Scientist: This site on the dual specificity phosphatase of Acanthamoeba castellanii medusavirus mixes hydrophobic side chains with charged groups and exposed backbone. How does a nanobody cover the greasy parts while satisfying the polar ones?

The target sequence is: MADCIADLVAPGLYLGNIKALAALVSCESEEQSSWCVVSVLDDIDRHGLQMPRYVHGHHHITIRDAPGDDLSRHFAHAHEFIKKSLEQDKTVLVHCMAGISRSASIVAAHLMLERKIGRDEALAIVKRARPIAGPNHGFRKQLKELEGLIFAK

The starting nanobody is: QVQLQESGGGLVQPGGSLRLSCAASGLTSKVYVMSWYRQAPGKERELVATTFSTLPLIQYADSVKGRFTISRDNAKNTVSLQMNSLKPEDTAVYYCNLELLRLLTSTQYWGQGTQVTVSS

Structure prediction before any mutation:
Amino acid sequence: MADCIADLVAPGLYLGNIKALAALVSCESEEQSSWCVVSVLDDIDRHGLQMPRYVHGHHHITIRDAPGDDLSRHFAHAHEFIKKSLEQDKTVLVHCMAGISRSASIVAAHLMLERKIGRDEALAIVKRARPIAGPNHGFRKQLKELEGLIFAK
Amino acid sequence: QVQLQESGGGLVQPGGSLRLSCAASGLTSKVYVMSWYRQAPGKERELVATTFSTLPLIQYADSVKGRFTISRDNAKNTVSLQMNSLKPEDTAVYYCNLELLRLLTSTQYWGQGTQVTVSS
């Protein structure tokens, strides 16, 4: 009936929806400080939220869930933020509004870059962890282009 | 135990208005999402509007934007749906939903539904 609000994709790495952020920002500040967040929201949703000041590691990506929007320009910085956060023993939440397309694409890109795996293998890992995940066709194409870059010599 | 009580459904002519209300009791947390869903005969239940207790975020289905307004009364733990400019395609059973949020999971509670019929 309802979507899971967040699912564990890899050690310390969660993929979720906006409800996962809502729950996190309502926790005690000590618990919040053990988390880092990647938010992938459009401009309207981003500006409509008063982002909590107690979430200290917060990477923001402003983009619509639209096939024509360029998410790929954010892959490298999001990957580095996730990697650094996990290396600091933080738990990372990557979320968008629904936790289906935008955030799933970022997590897939991170797995591709971190593990040197192709798009379809990364998306299979994401899908097993969060069955509703499914990037839109434009983002799937952008992930395939990333695959080409990773495996180019 | 969380319980939800809907009210305000009925029969109305096209172009008319109705106001639905949903009162929540038995809440164990103040961190929740309240939503209205609707289900027309032979169709899947669909989200209509959502409001968060702890975020200033309101969401509407495209089909109702500009016509429906969701509002929340925190003191009474009540959500309302003001439905204006009603159309025959708005005919459905409307369900109140409350989702109590935990850090990684949630628990949903549903009302029994209230019928809205838009017919001339």
């Amino acid at each position: 009936m309802a979507d899971c609000i967040a699912d564990l994709v890899a050690p310390g790495l969660y993929l979720g929806n906006i409800k996962a952020l809502a729950a996190l920002v309502s926790c005690e500040s000590e618990e919040q400080s053990s988390w880092c967040v990647v938010s992938v929201l459009d401009d309207i949703d981003r500006h409509g939220l008063q982002m909590p000041r107690y979430v200290h590691g917060h990477h923001h990506i402003t983009i619509r869930d639209a096939p024509g929007d360029d998410l790929s320009r954010h892959f490298a910085h999001a990957h580095e933020f996730i990697k650094k956060s996990l290396e600091q023993d933080k738990t990372v939440l990557v979320h968008c509004m629904a936790g289906i397309s935008r955030s799933a694409s970022i997590v897939a890109a991170h797995l591709m870059l971190e593990r040197k795996i192709g798009r379809d293998e990364a998306l299979a890992i994401v899908k097993r962890a969060r069955p509703i995940a499914g990037p839109n066709h434009g983002f799937r194409k952008q992930l395939k282009e990333l695959e080409g870059l990773i495996f180019a010599k | 135990q969380v319980q939800l009580q809907e009210s305000g459904g009925g029969l109305v002519q096209p172009g008319g208005s109705l106001r639905l209300s949903c009162a929540a009791s038995g809440l164990t947390s103040k961190v929740y999402v309240m939503s209205w869903y609707r289900q027309a005969p032979g169709k899947e239940r669909e989200l209509v509007a959502t409001t968060f207790s702890t975020l200033p975020l309101i969401q509407y289905a495209d089909s109702v934007k500009g016509r429906f307004t969701i509002s929340r009364d925190n003191a009474k733990n009540t959500v309302s749906l003001q439905m204006n400019s009603l159309k025959p395609e708005d005919t459905a059973v409307y369900y109140c939903n409350l989702e109590l949020l935990r850090l990684l999971t949630s628990t949903q509670y549903w009302g029994q539904g209230t019928q809205v019929t838009v017919s001339s």

Colleague: Nothing here has been made or assayed, so structures and binding effects alike are predictions. Numbering is sequential along each chain, without an antibody scheme.

The nanobody's CDR2 uses Phe52, Leu55 and Leu57 to cover a patch around target Ile18, Ala22 and Leu49. In CDR3, Glu99 forms a salt bridge with target Lys19, Leu103 meets target Leu24 and Trp35, and Leu104 makes a backbone hydrogen bond with target Ala6. Each variant is compared with the reference, the best design up to that point.

Scientist: What happens with Pro56 to Arg, in the nanobody's CDR2?

Colleague: Predicted affinity is higher, and this becomes the reference. Proline only grazes target Gly48, Leu49 and Gln50, whereas arginine lies against Gln50, although nanobody Gln59 loosens from Met97. Either that contact or release from proline's backbone constraint could help.

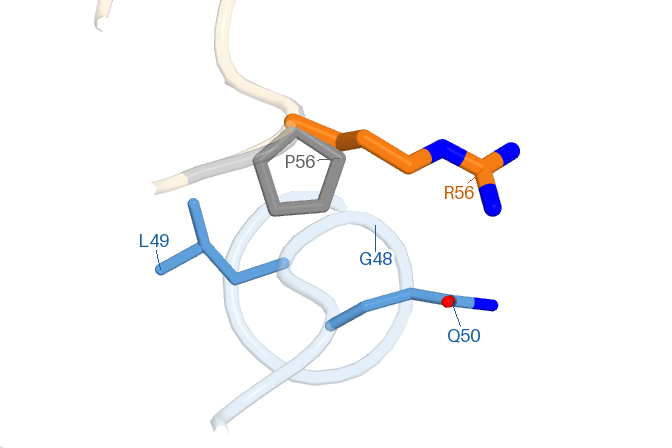
Pro56 to Arg near target Gly48, Leu49 and Gln50, with the old side chain gray, the new one orange and target residues blue. The close-ups each come from a single predicted structure, whose polar contacts are dashed; the text goes by what most predictions agree on, which may be fewer bonds.

Scientist: And Gln59 to Tyr, in the same loop?

Colleague: That lowers predicted affinity. Glutamine brushes target Met97, while tyrosine finds no lasting partner. Nanobody Leu57 and Thr105 gain contacts with target Gly48 and Cys4, so the contacts do not clearly explain the loss.

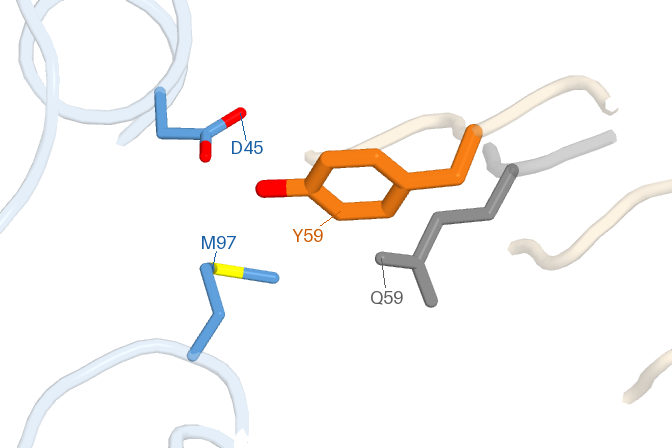
Gln59 to Tyr, shown with target Asp45 and Met97.

Scientist: How does Ser106 to Tyr fare in CDR3?

Colleague: Predicted affinity is much lower. Tyrosine keeps serine's backbone hydrogen bond with target Asp3 and adds contact with Asp3 and Ile5. But nanobody Leu104 loses its backbone bond to Ala6, and Glu99 and Leu103 lose packing against target Lys19 and Cys27. The added bulk may displace the loop.

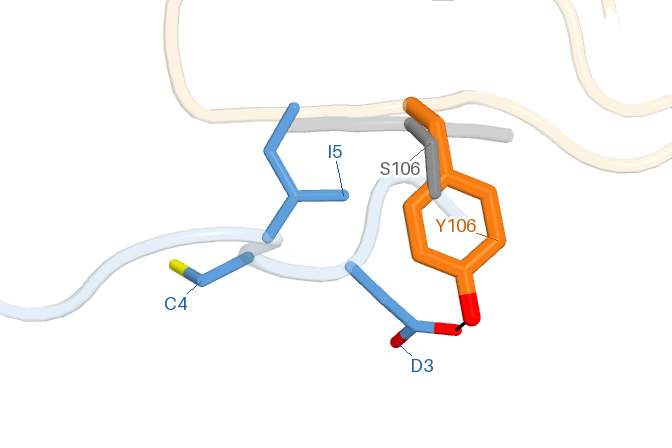
Ser106 to Tyr beside target Asp3, Cys4 and Ile5.

Scientist: What about Val31 to Gln, in CDR1?

Colleague: It brings a large drop in predicted affinity. Glutamine still touches target Ser26 and adds a hydrogen bond to its backbone. However, nanobody Leu101 shifts from target Lys19 toward Ala22 and Ala23, and Leu57 leaves Leu49. Accommodating the longer side chain may cost more than the bond returns.

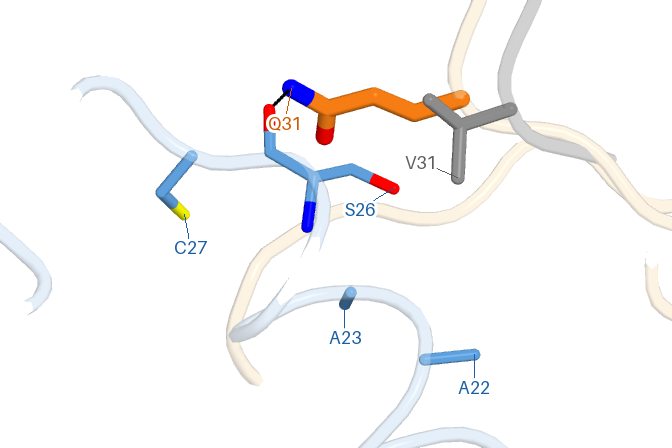
Val31 to Gln with target Ala22, Ala23, Ser26 and Cys27.

Scientist: Suppose CDR3 has Leu101 to Val.

Colleague: Predicted affinity falls steeply. Valine retains leucine's contact with target Lys19 and adds Ala23, but nanobody Val31, Phe52 and Leu57 lose their respective contacts with Ser26, Ala22 and Leu49. The changed shape seems to alter how the other loops sit.

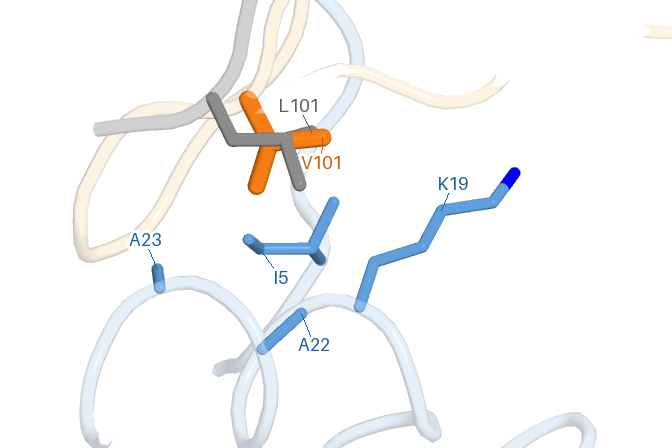
Leu101 to Val among target Ile5, Lys19, Ala22 and Ala23.

Scientist: What does Leu104 to Pro do in that loop?

Colleague: It raises predicted affinity and joins Arg56 in the reference. Proline trades leucine's contacts with target Tyr14 and Trp35 for Ala6, preserving the modelled backbone bonding with Ile5 and Ala6. Nanobody Thr54 also gains a hydrogen bond to the Ala22 backbone, and Leu103 reaches Ile5. Proline restricts backbone rotation, so it may hold CDR3 in a suitable shape.

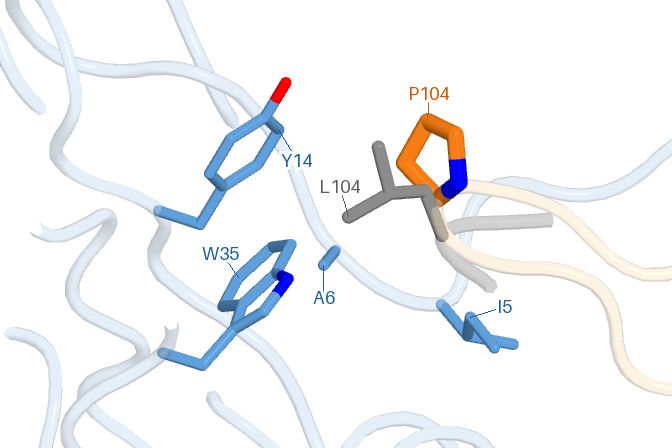
Leu104 to Pro near target Ile5, Ala6, Tyr14 and Trp35.

Scientist: How about Ser106 to Asp?

Colleague: Predicted affinity is far lower. Aspartate touches target Ile5 but loses serine's backbone bond with Asp3. Placing a carboxylate near an acidic residue and a hydrophobic one plausibly adds to the cost.

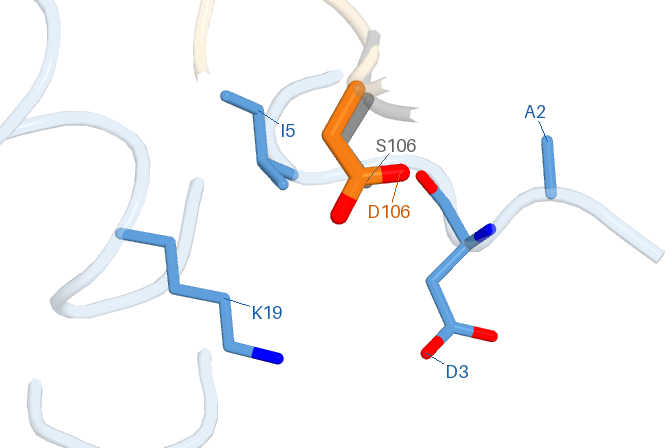
Ser106 to Asp with target Ala2, Asp3, Ile5 and Lys19.

Scientist: And Ser106 to Ile?

Colleague: This also cuts predicted affinity sharply. Isoleucine likewise gains target Ile5 and loses the Asp3 bond, while nanobody Thr105 leaves Cys4. Aromatic, acidic and aliphatic replacements all exceed serine in size, which suggests limited room here.

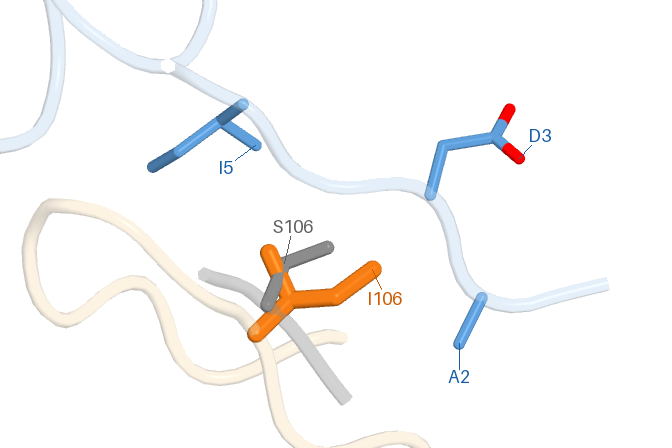
Ser106 to Ile beside target Ala2, Asp3 and Ile5.

Scientist: Back in CDR2, what comes of Arg56 to Ser?

Colleague: Predicted affinity is about the same, so arginine stays. Serine exchanges the contact with target Gln50 for a hydrogen bond to the Gly48 backbone. Positive charge therefore looks unnecessary, and the earlier gain may reflect removing proline or supplying either contact.

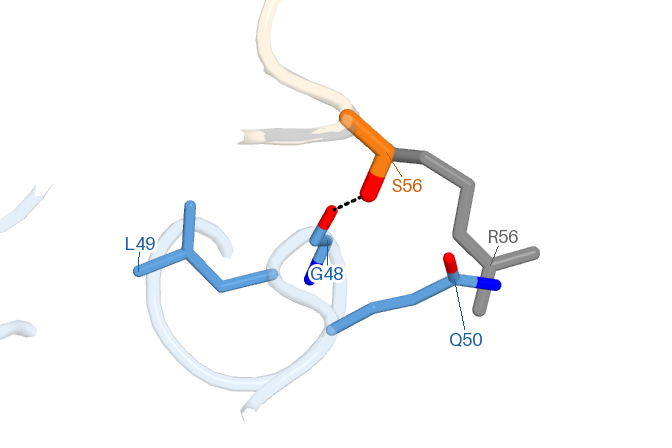
Arg56 to Ser near target Gly48, Leu49 and Gln50.

Scientist: What is the result of Leu101 to Tyr?

Colleague: Much lower predicted affinity. Leucine rests against target Lys19 and Ala23, but the tyrosine variant has no reliably modelled arrangement, so its contacts cannot be read. The ring may simply not fit.

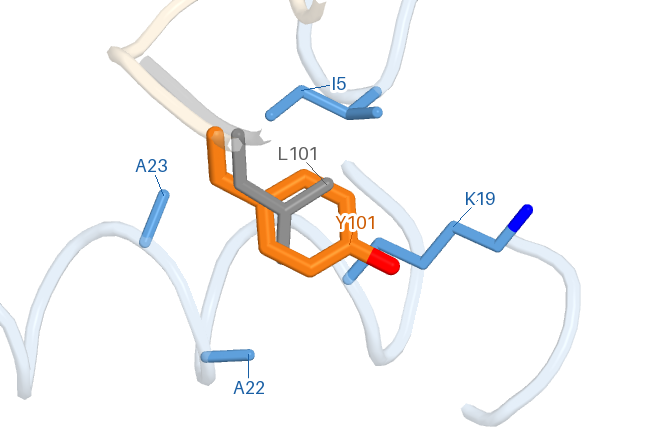
Leu101 to Tyr with target Ile5, Lys19, Ala22 and Ala23.

Scientist: And Leu101 to Ile?

Colleague: Again predicted affinity is far lower. Isoleucine keeps both target Lys19 and Ala23, though nanobody Pro104 loses packing against Ala6 and Val31 gains Ala22. Those changes hardly explain so large a loss. Taken with valine and tyrosine, it suggests that leucine's particular shape matters, beyond its hydrophobicity.

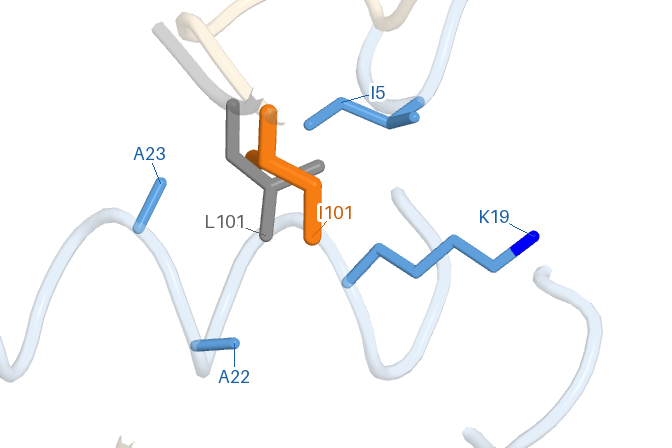
Leu101 to Ile among target Ile5, Lys19, Ala22 and Ala23.

Scientist: How does Thr105 to Asn, in CDR3, compare?

Colleague: Predicted affinity is essentially unchanged, and threonine remains. Its contact with target Cys4 gives way to glancing contacts with Asp3, Cys4 and Ile5, while nanobody Leu57 regains Leu49. Close packing at this position seems dispensable.

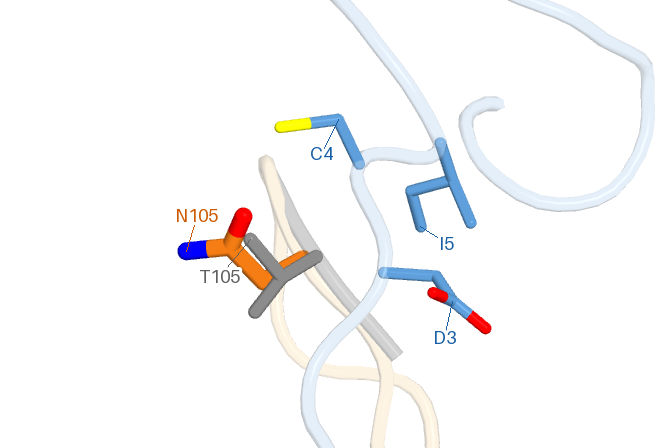
Thr105 to Asn alongside target Asp3, Cys4 and Ile5.

Scientist: What about Phe52 to Trp, in CDR2?

Colleague: Predicted affinity drops a long way. Both rings cover target Ile18, Lys19 and Ala22. With tryptophan, however, nanobody Thr54 loses its bond to the Ala22 backbone, and Leu57 swaps Met97 for Leu49. The larger ring probably pushes its neighbors out of place.

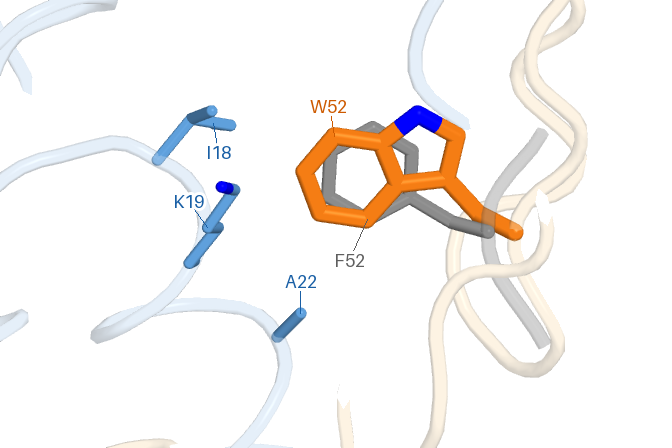
Phe52 to Trp against target Ile18, Lys19 and Ala22.

Scientist: And Val31 to Tyr?

Colleague: Predicted affinity is lower. Tyrosine keeps the contact with target Ser26, and nanobody Leu55 gains a backbone bond with Gln50. Yet nanobody Leu101 slides from Lys19 to Ala22, as it does with glutamine. Both results suggest that a compact residue here preserves that packing.

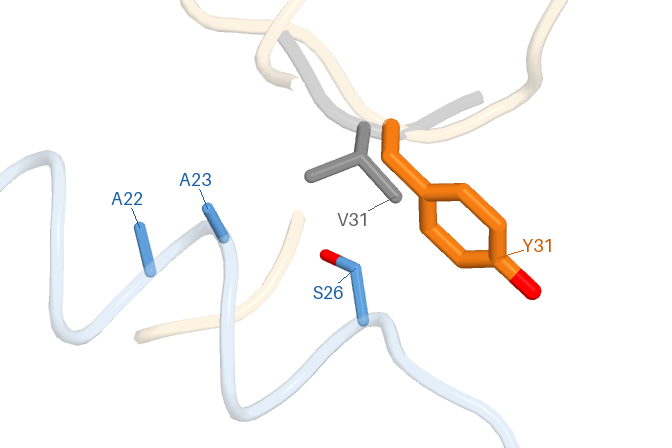
Val31 to Tyr near target Ala22, Ala23 and Ser26.

Scientist: What follows from Leu103 to Phe, in CDR3?

Colleague: Predicted affinity is higher, and the reference takes this mutation too. Leucine touches target Ile5, Ala20 and Trp35. Phenylalanine gives up Ile5, keeps the others, and reaches Ala6, Tyr14, Ala23 and Leu24, while nanobody Leu101 adds Ala22. The broad ring appears to fill this hydrophobic, partly aromatic pocket more completely.

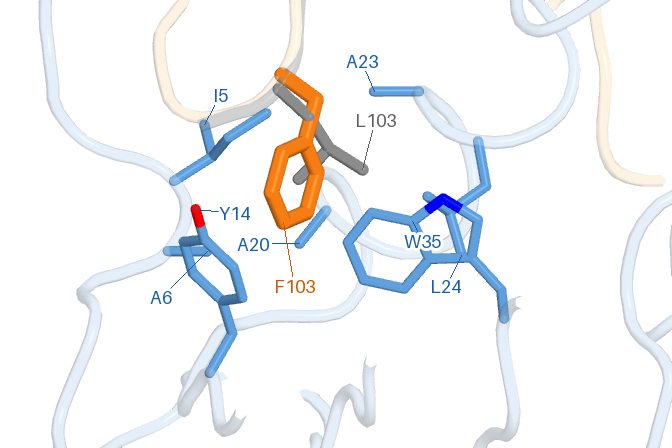
Leu103 to Phe among target Ile5, Ala6, Tyr14, Ala20, Ala23, Leu24 and Trp35.

Scientist: How does Thr54 to Val turn out in CDR2?

Colleague: Predicted affinity barely moves, so threonine is kept. Threonine touches target Val25 and hydrogen bonds to the Ala22 backbone. Valine, similar in shape but lacking the hydroxyl, simply leans on Ala22, which nanobody Leu101 no longer touches. Nonpolar contact can apparently substitute for this bond.

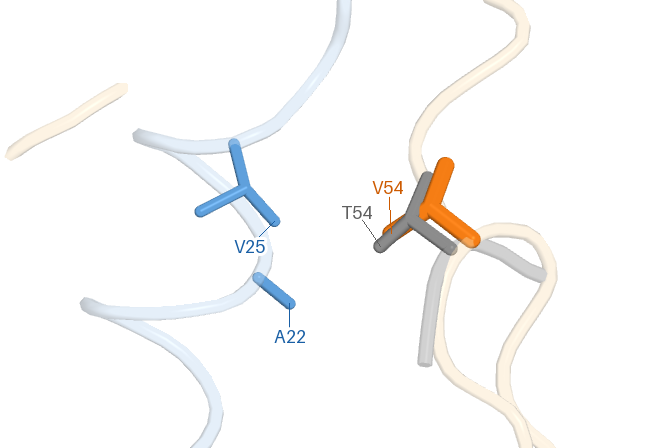
Thr54 to Val beside target Ala22 and Val25.

Scientist: And Pro104 to Phe?

Colleague: Predicted affinity is much lower. The new ring reaches target Ile5, Ala6, Tyr14, Ala20 and Trp35, but proline's backbone bonding is lost, and nanobody Phe103 loses Ala6, Tyr14 and Ala20. The neighboring rings seem to compete for one pocket, and a new hydrogen bond from nanobody Arg56 to Gln50 does not compensate.

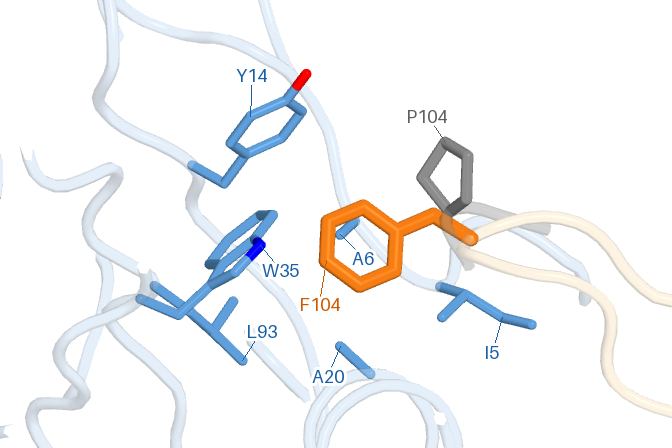
Pro104 to Phe with target Ile5, Ala6, Tyr14, Ala20, Trp35 and Leu93.

Scientist: Which design is best overall?

Colleague: The one combining Pro56 to Arg, Leu104 to Pro and Leu103 to Phe. Its predicted affinity is far higher than the starting nanobody's, and its interface is modelled with confidence.

Its sequence is: QVQLQESGGGLVQPGGSLRLSCAASGLTSKVYVMSWYRQAPGKERELVATTFSTLRLIQYADSVKGRFTISRDNAKNTVSLQMNSLKPEDTAVYYCNLELLRFPTSTQYWGQGTQVTVSS

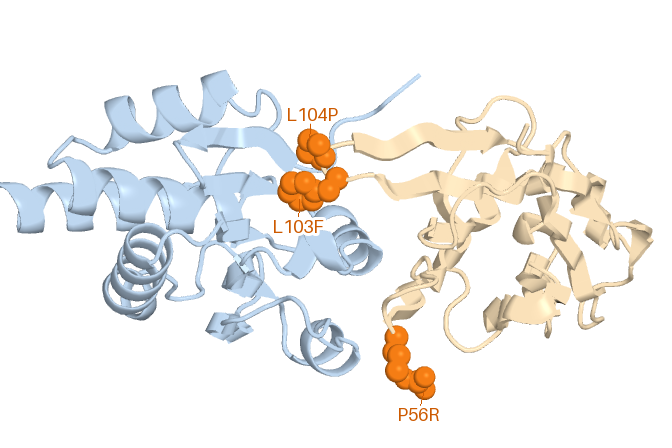
The whole final complex, with the target pale blue, the nanobody pale orange and side chains that differ from the start as orange spheres.

Scientist: So what does this target want from a binder?

Colleague: The predictions favor a closely fitted hydrophobic surface edged by backbone hydrogen bonds. In CDR3, that means Phe103 in the pocket by target Tyr14, Leu24 and Trp35, compact Pro104 beside Ile5 and Ala6, and small Ser106 bonded to the Asp3 backbone. Leucine is preferred at nanobody position 101, against target Lys19, Ala22 and Ala23. Nanobody Glu99 keeps its salt bridge to Lys19, though no variant probes it.

Elsewhere they favor nanobody Phe52 over target Ile18, Lys19 and Ala22, with Leu55 and Leu57 alongside, and compact Val31 at Ser26. Nanobody positions 54, 56 and 105 are more forgiving, accepting threonine or valine, arginine or serine, and threonine or asparagine respectively.

They disfavor larger side chains at nanobody positions 31, 52, 59 and 106, proline at 56, beta branching or tyrosine at 101, and a competing ring at 104. Added bulk is favored where a pocket can take it without dislodging the neighbors.